# A minibinder against a phospholipase C/D domain

Our target is a phospholipase C/D domain-containing protein from Peptoniphilaceae, possibly one domain of the full protein. The site is mostly helical, with nonpolar and aromatic patches bordered by basic side chains.

Target sequence: MLDILAQTHKLVANNIHQVILKKYGIELNISKLEWGSVAPDVLPYYKLIRHYKDESLNYIVREIISLIYLCRYSDLINAEDSLVIRYLSRKIGIISHYLCDYTCYPHAHRMTFLNDMKSHIKYESDLAEYALIHSFKNLNLDIEKLNIYDDSNRSLNTRVSEYINKIIDDYLEAGSCFENDLNYAFELSKEITCFIIETILDYSEEMQYQFI

Our 93-residue starting binder: SREELLKRLKKAMIRYANEVDDLVEEDPSLDDLTLAEFKFEDIPGYLYVIIGGKRGEIRLSKDEDEPSVSYELLDDSEEVEKAIRDIIEEAES

In silico complex, binder last:
Amino acid sequence: MLDILAQTHKLVANNIHQVILKKYGIELNISKLEWGSVAPDVLPYYKLIRHYKDESLNYIVREIISLIYLCRYSDLINAEDSLVIRYLSRKIGIISHYLCDYTCYPHAHRMTFLNDMKSHIKYESDLAEYALIHSFKNLNLDIEKLNIYDDSNRSLNTRVSEYINKIIDDYLEAGSCFENDLNYAFELSKEITCFIIETILDYSEEMQYQFI
Amino acid sequence: SREELLKRLKKAMIRYANEVDDLVEEDPSLDDLTLAEFKFEDIPGYLYVIIGGKRGEIRLSKDEDEPSVSYELLDDSEEVEKAIRDIIEEAES
């Protein structure tokens, strides 16, 4: 039972790995991606960064932006198992862990009281069993994709945060169930990962002040 | 050159972070090493090292011809100081 939630996070991570390979020809390090996707439940440091949107979103958005900036100008295509690919894969895993939790019923509704905690554990256990047979689907959300070149007066931090919140709000309107939990977790994590990868690949000096 | 030294500092910091992560993945009781948080601010070239909630900064001067690296411990920590020294030594080697 202790590894059931880890299996769900690893399934999402594996699907992200396949999407990135197919779309960009970039082979992320699957071992580091999987480790990152479960590390926040294992390591005490990440237990201080609570897995609820209200408490961790600013941290996760800063991590997304910092990851792009740190990894800029790197060759990701012919870089299998490089230091940068291992680092990038681990950080994407960590980010995906939090994003998946934002679209999981117990985390979206803050089930933290004693009776809620028993229901929380049971829900995540039942979700892990469902995930073994789930077929992940691309969602056709009517939400404008995140774009680094948006010339609005809003900061990149605000734009990334608003994008994540729009997808979470759509999830809440669609209603929580195992299928929606998994499909929205995958959609959100996939879209953020694609944004990170595309921005690194296309990085230019003209983007730099977006990160100030 | 300043650009070359910054590139080597970033590489050394990534290698350090990967090494720490490998240790912590094998033995999670070493998790006070997992707070090696790397933030990059090109101006004035700050690089932060954080271990166990203790912080240090690596600073790269703006002199493009004769750049210099310095550091400051924001919190008293032998672990942070050792990590910073190792990163700087690697970048300058």

All structures here are computed, and so is every rise or fall in binding; no measurement confirms them.

At the outset, the binder's first helix lays I14 against the target's L70, L83, V84 and Y87, while its D21, D22 and E25 pair with the target's K32 or R90. A second helix and a strand extend the interface. We compare each variant with the working design, the best so far, and keep its swaps only if it comes out ahead.

## The first two helices and the strands

We begin with D22L, V24A and F38H together, and computed binding goes down sharply. Originally, D22 forms a salt bridge with the target's K32, V24 rests on its L43, and F38 grazes its Y87. The variant has no reliable pose. Losing a charge pair and nonpolar bulk could both matter, but we cannot separate the swaps.

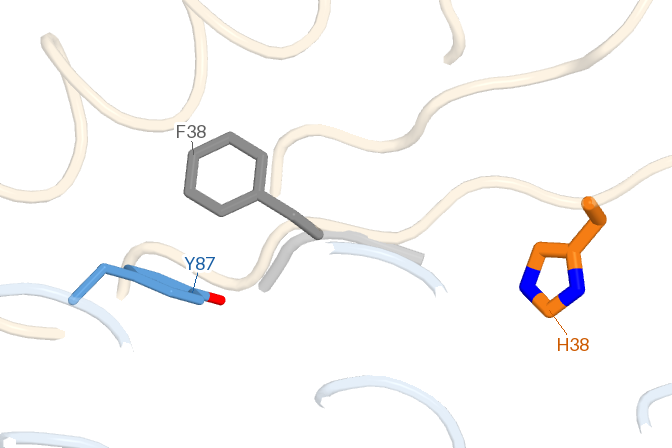
F38H near the target's Y87, overlaid on the earlier pose, with the old side chain gray, the new one orange and target residues blue. Here and below, any dashes link polar atoms that lie close in one sampled model; the text follows the consensus of the predictions, so the two can differ.

With F38T alone, predicted affinity increases. Threonine gives up the faint touch on Y87 and finds no steady partner, yet the binder's E37, D42 and P44 gain packing on the target's Y45, L70 and Y69, respectively. Perhaps this smaller, strand-friendly residue lets its neighbors settle. F38T enters the working design.

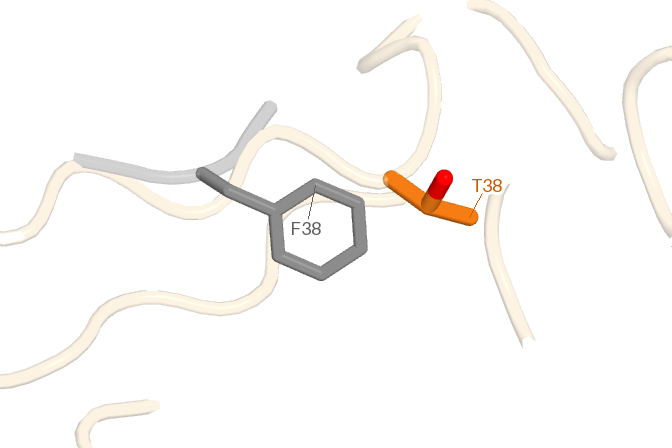
F38T, with the old binder overlaid on the new pose and no target residue close enough to draw.

The combination I14F, D31E and P44V is expected to be a much weaker binder. Phenylalanine 14 trades the target's L70 for C71, residue 31 lets go of the target's L43, and residue 44 leaves its Y69. The pose shifts, and the binder's K39 loses a salt bridge to the target's E63. The ring may be too bulky for that patch, though no swap is isolated.

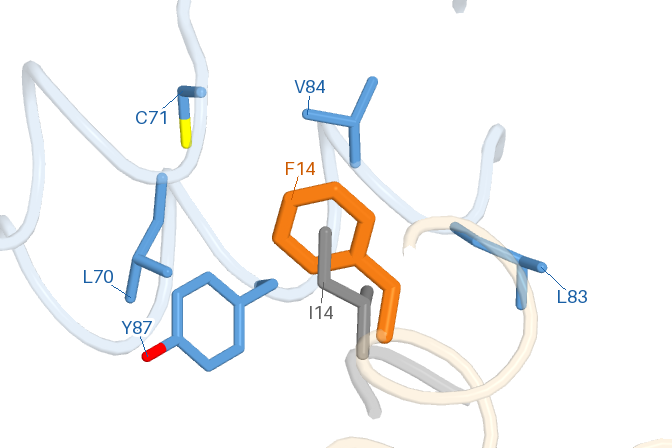
I14F among the target's L70, C71, L83, V84 and Y87.

Pair D31E with G45F instead, and the variant comes out ahead in the prediction. The contacts do not explain it. Residue 31 goes from packing on the target's L43 and P44 to brushing its P44 and Y45, while binder position 45 has no steady contact before or after. Both swaps carry forward.

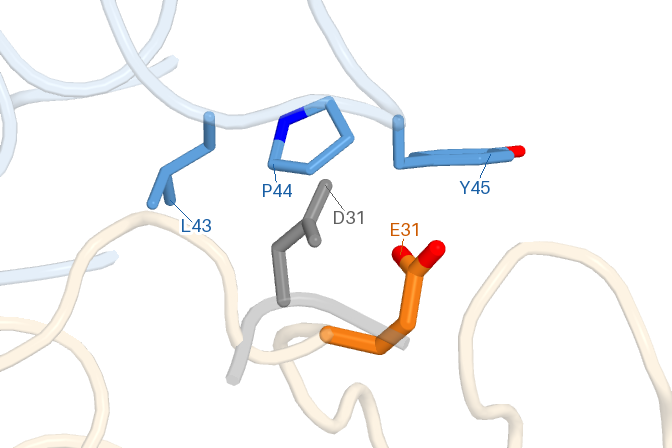
D31E beside the target's L43, P44 and Y45.

## Helix 1 and strand 1, around the target's L70 and L83

N18D is expected to reduce affinity greatly. The binder's asparagine hydrogen-bonds to the backbone of the target's L83. Aspartate still packs there and gains a salt bridge with the target's R86, but the hydrogen bond disappears. An amide can donate to a backbone carbonyl and a carboxylate cannot, so the new charge pair seems a poor exchange.

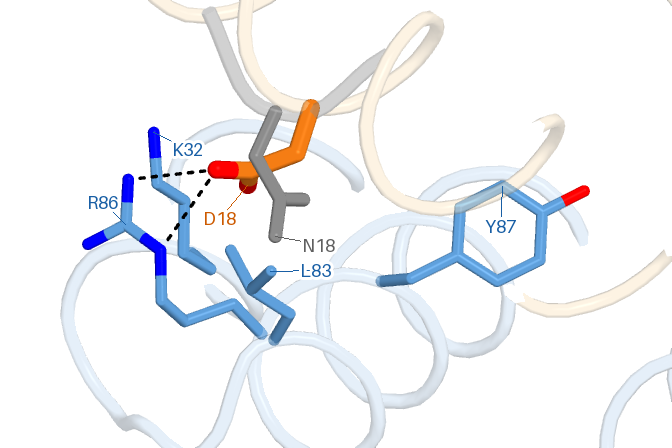
N18D with the target's K32, L83, R86 and Y87.

For K10L, computed binding goes down. Lysine packs on the target's L70 and hydrogen-bonds to its backbone, despite the like charge of the target's R72 nearby. Leucine packs on L70 and Y73 in a shifted pose. The lost hydrogen bond plausibly outweighs any relief from repulsion.

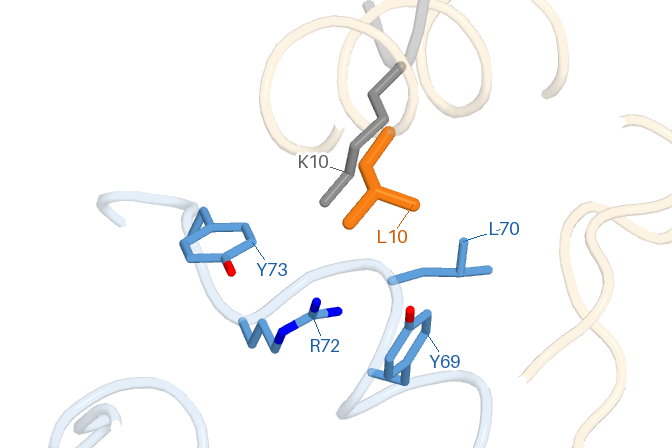
K10L near the target's Y69, L70, R72 and Y73.

N18D with K39D comes out far behind in the prediction. Residue 18 again exchanges its hydrogen bond for the R86 salt bridge, and residue 39 loses its packing on the target's Q208. The pose moves, taking the binder's K10 off the L70 backbone. N18D alone could account for a drop this large.

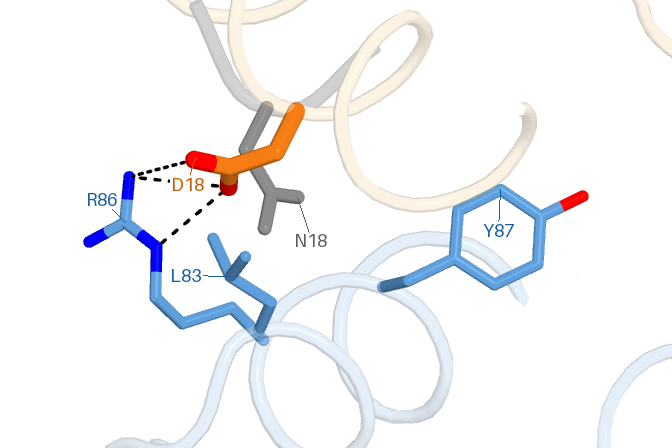
N18D facing the target's L83, R86 and Y87.

When N18D accompanies L35R, predicted affinity decreases. The binder's L35 had packed on the target's L70 and Y87, with a backbone hydrogen bond to Y87. Arginine lies on the target's Y45 instead, near its positively charged K91, and residue 18 again lacks its hydrogen bond. The penalty is milder than for N18D alone, perhaps because the shifted pose offers other contacts.

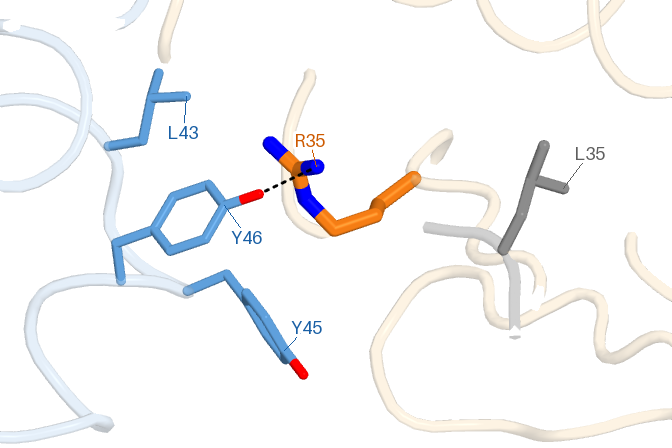
L35R near the target's L43, Y45 and Y46, with the old binder overlaid on the new pose.

L35R by itself is expected to be a weaker binder than the working design. Arginine only skims the target's Y45, Y59 and E63, and the binder's K10 moves its hydrogen bond from L70 to Y69. In this setting, the loose new contacts apparently cannot replace leucine's packing.

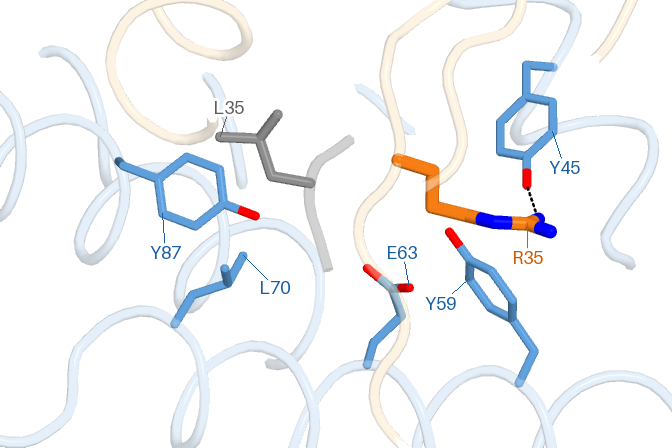
L35R with the target's Y45, Y59, E63, L70 and Y87.

Now take N18D, V24I and K39D: computed binding goes down steeply. Isoleucine 24 keeps valine's contact with the target's L43, while residues 18 and 39 lose their links to the L83 backbone and Q208. The binder shifts and its F40 reaches the target's F211 and I212, but added packing does not appear to offset the losses.

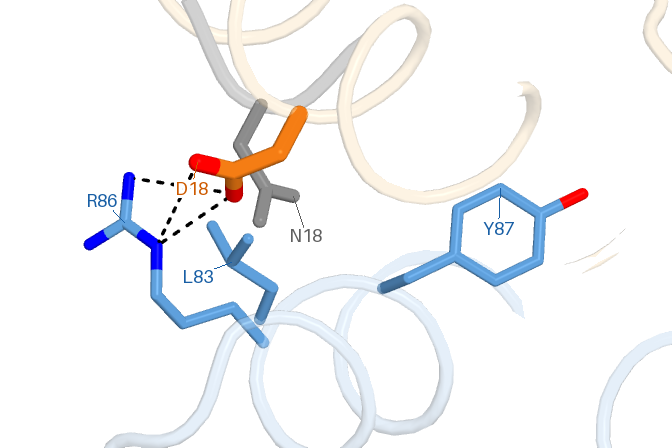
N18D alongside the target's L83, R86 and Y87.

Together, N18D, L35R and K39D are expected to reduce affinity substantially. In a shifted pose, D18 and D39 form salt bridges with the target's R86 and R62, and R35 packs on its Y45. The hydrogen bond to L83 is missing once more, suggesting that extra charge pairs are no substitute.

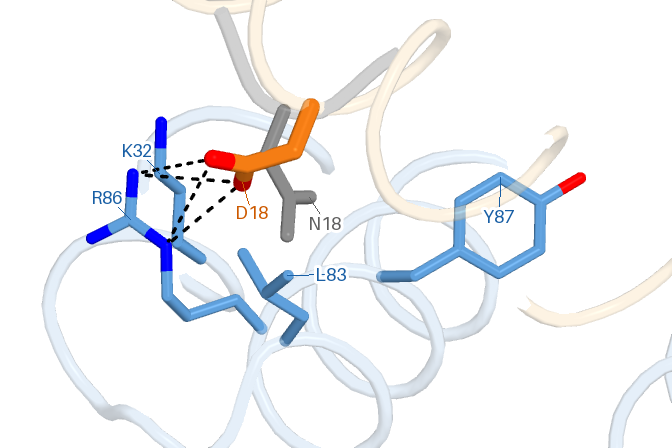
N18D amid the target's K32, L83, R86 and Y87.

## The acidic face toward the target's K32 and R90

With E25F, predicted affinity decreases sharply. The binder's glutamate pairs with the target's K32 and packs on its W35; with phenylalanine, no dependable pose emerges. A ring might suit the tryptophan, but it cannot complement the lysine's charge, which is probably what matters.

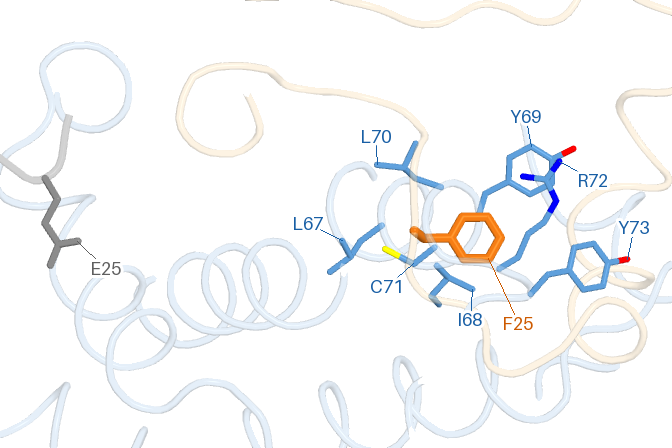
E25F overlaid on the earlier pose, with the target's L67 through Y73 drawn.

D21E, L30A and E37L put the variant well behind in the prediction. Residue 21 keeps its salt bridge to the target's R90, and residue 30 loses a light touch on the target's L43 and P44. Residue 37 gives up the target's Y69 and a salt bridge to R72 for packing on Y45 and Y46. The pose shifts, and the blame may be shared.

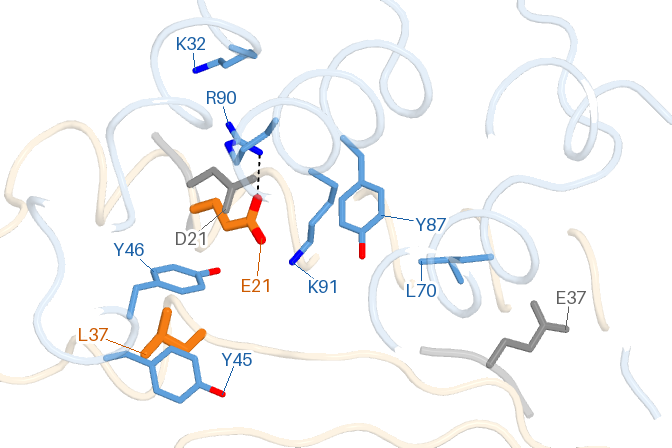
D21E and E37L with the target's K32, Y45, Y46, L70, Y87, R90 and K91.

D21E alone is expected to be a far weaker binder. Glutamate still packs on R90, but this time the salt bridge is lost. Since the previous variant kept that bridge and also fell, the shared problem may be that the longer side chain displaces the binder.

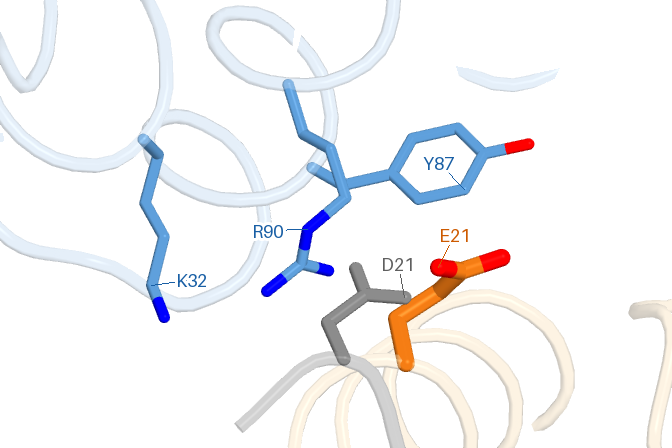
D21E near the target's K32, Y87 and R90.

For R15Q, E25F and D32Y, computed binding goes down a long way. The binder's R15 had packed on the target's L83, and its D32 had touched the target's L43, hydrogen-bonded to Y46 and paired with R90. No trustworthy pose remains. E25F does this by itself, so we learn little about its companions.

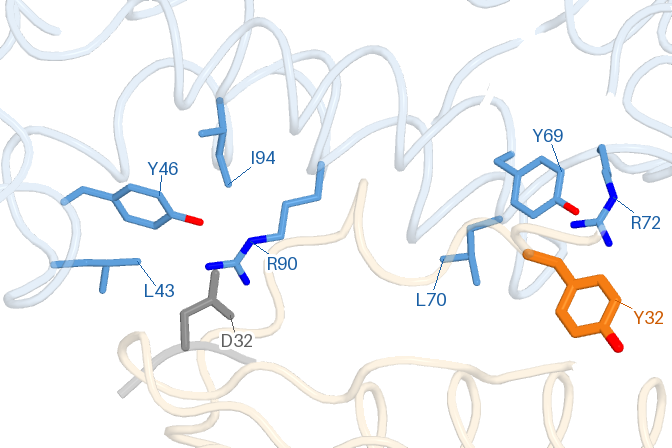
D32Y overlaid on the earlier pose, with target residues including L43, Y46 and R90.

## The strands and helix 3

Combining L35R, P44A and E92R is expected to enhance affinity. Arginine 35 leaves the target's L70 and Y87 to pack on its Y45, while binder positions 44 and 92 make no steady contact before or after. As the pose shifts, the binder's K7 meets the target's Y73, and its K10 hydrogen-bonds to Y69 instead of L70. L35R alone lowers computed binding, so its companions presumably help indirectly, though the contacts do not show how. All three are kept.

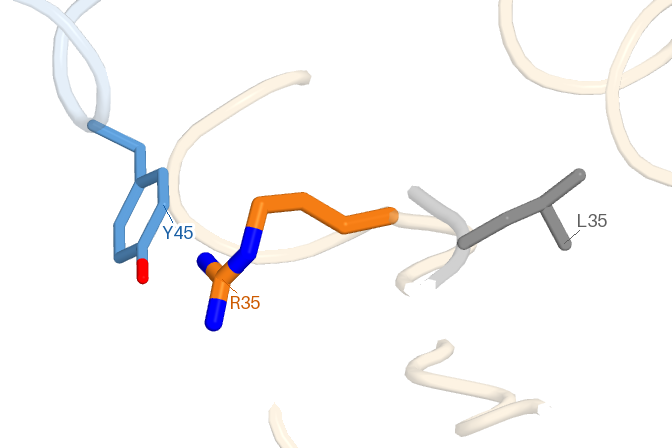
L35R against the target's Y45, with the old binder overlaid on the new pose.

## What this target wants

The best design overall carries D31E, L35R, F38T, P44A, G45F and E92R. It is expected to be a much stronger binder than the start, and its interface is confidently modelled.

Final sequence: SREELLKRLKKAMIRYANEVDDLVEEDPSLEDLTRAETKFEDIAFYLYVIIGGKRGEIRLSKDEDEPSVSYELLDDSEEVEKAIRDIIEEARS

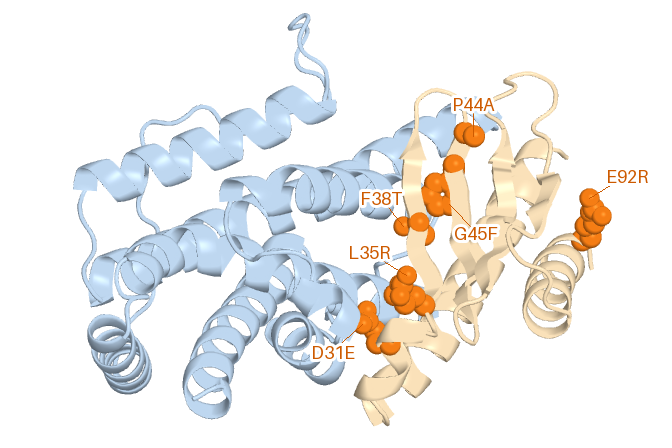
The final complex, with the target pale blue, the binder pale orange and the changed side chains as orange spheres.

The predictions favor preserving the face of the binder's first helix. That means lysine at 10 to reach the target's backbone around Y69 and L70, an amide at 18 for the L83 backbone, a short aspartate at 21 for R90, and glutamate at 25 for K32 and W35. The binder's I14 in the nonpolar patch and D22 near K32 and R86 also look worth keeping, though neither is tested alone.

Beyond that helix, the predictions favor threonine over phenylalanine at 38. In the final model, the binder's E31, R35 and E37 gather on the target's Y45, and its F40 and F45 pack on Y69, although swaps at 31, 35 and 45 help only in combinations. The changes to avoid are trading a hydrogen bond to the target's backbone for charge or hydrophobic bulk, lengthening the acid at 21, and putting a ring in place of the acid at 25.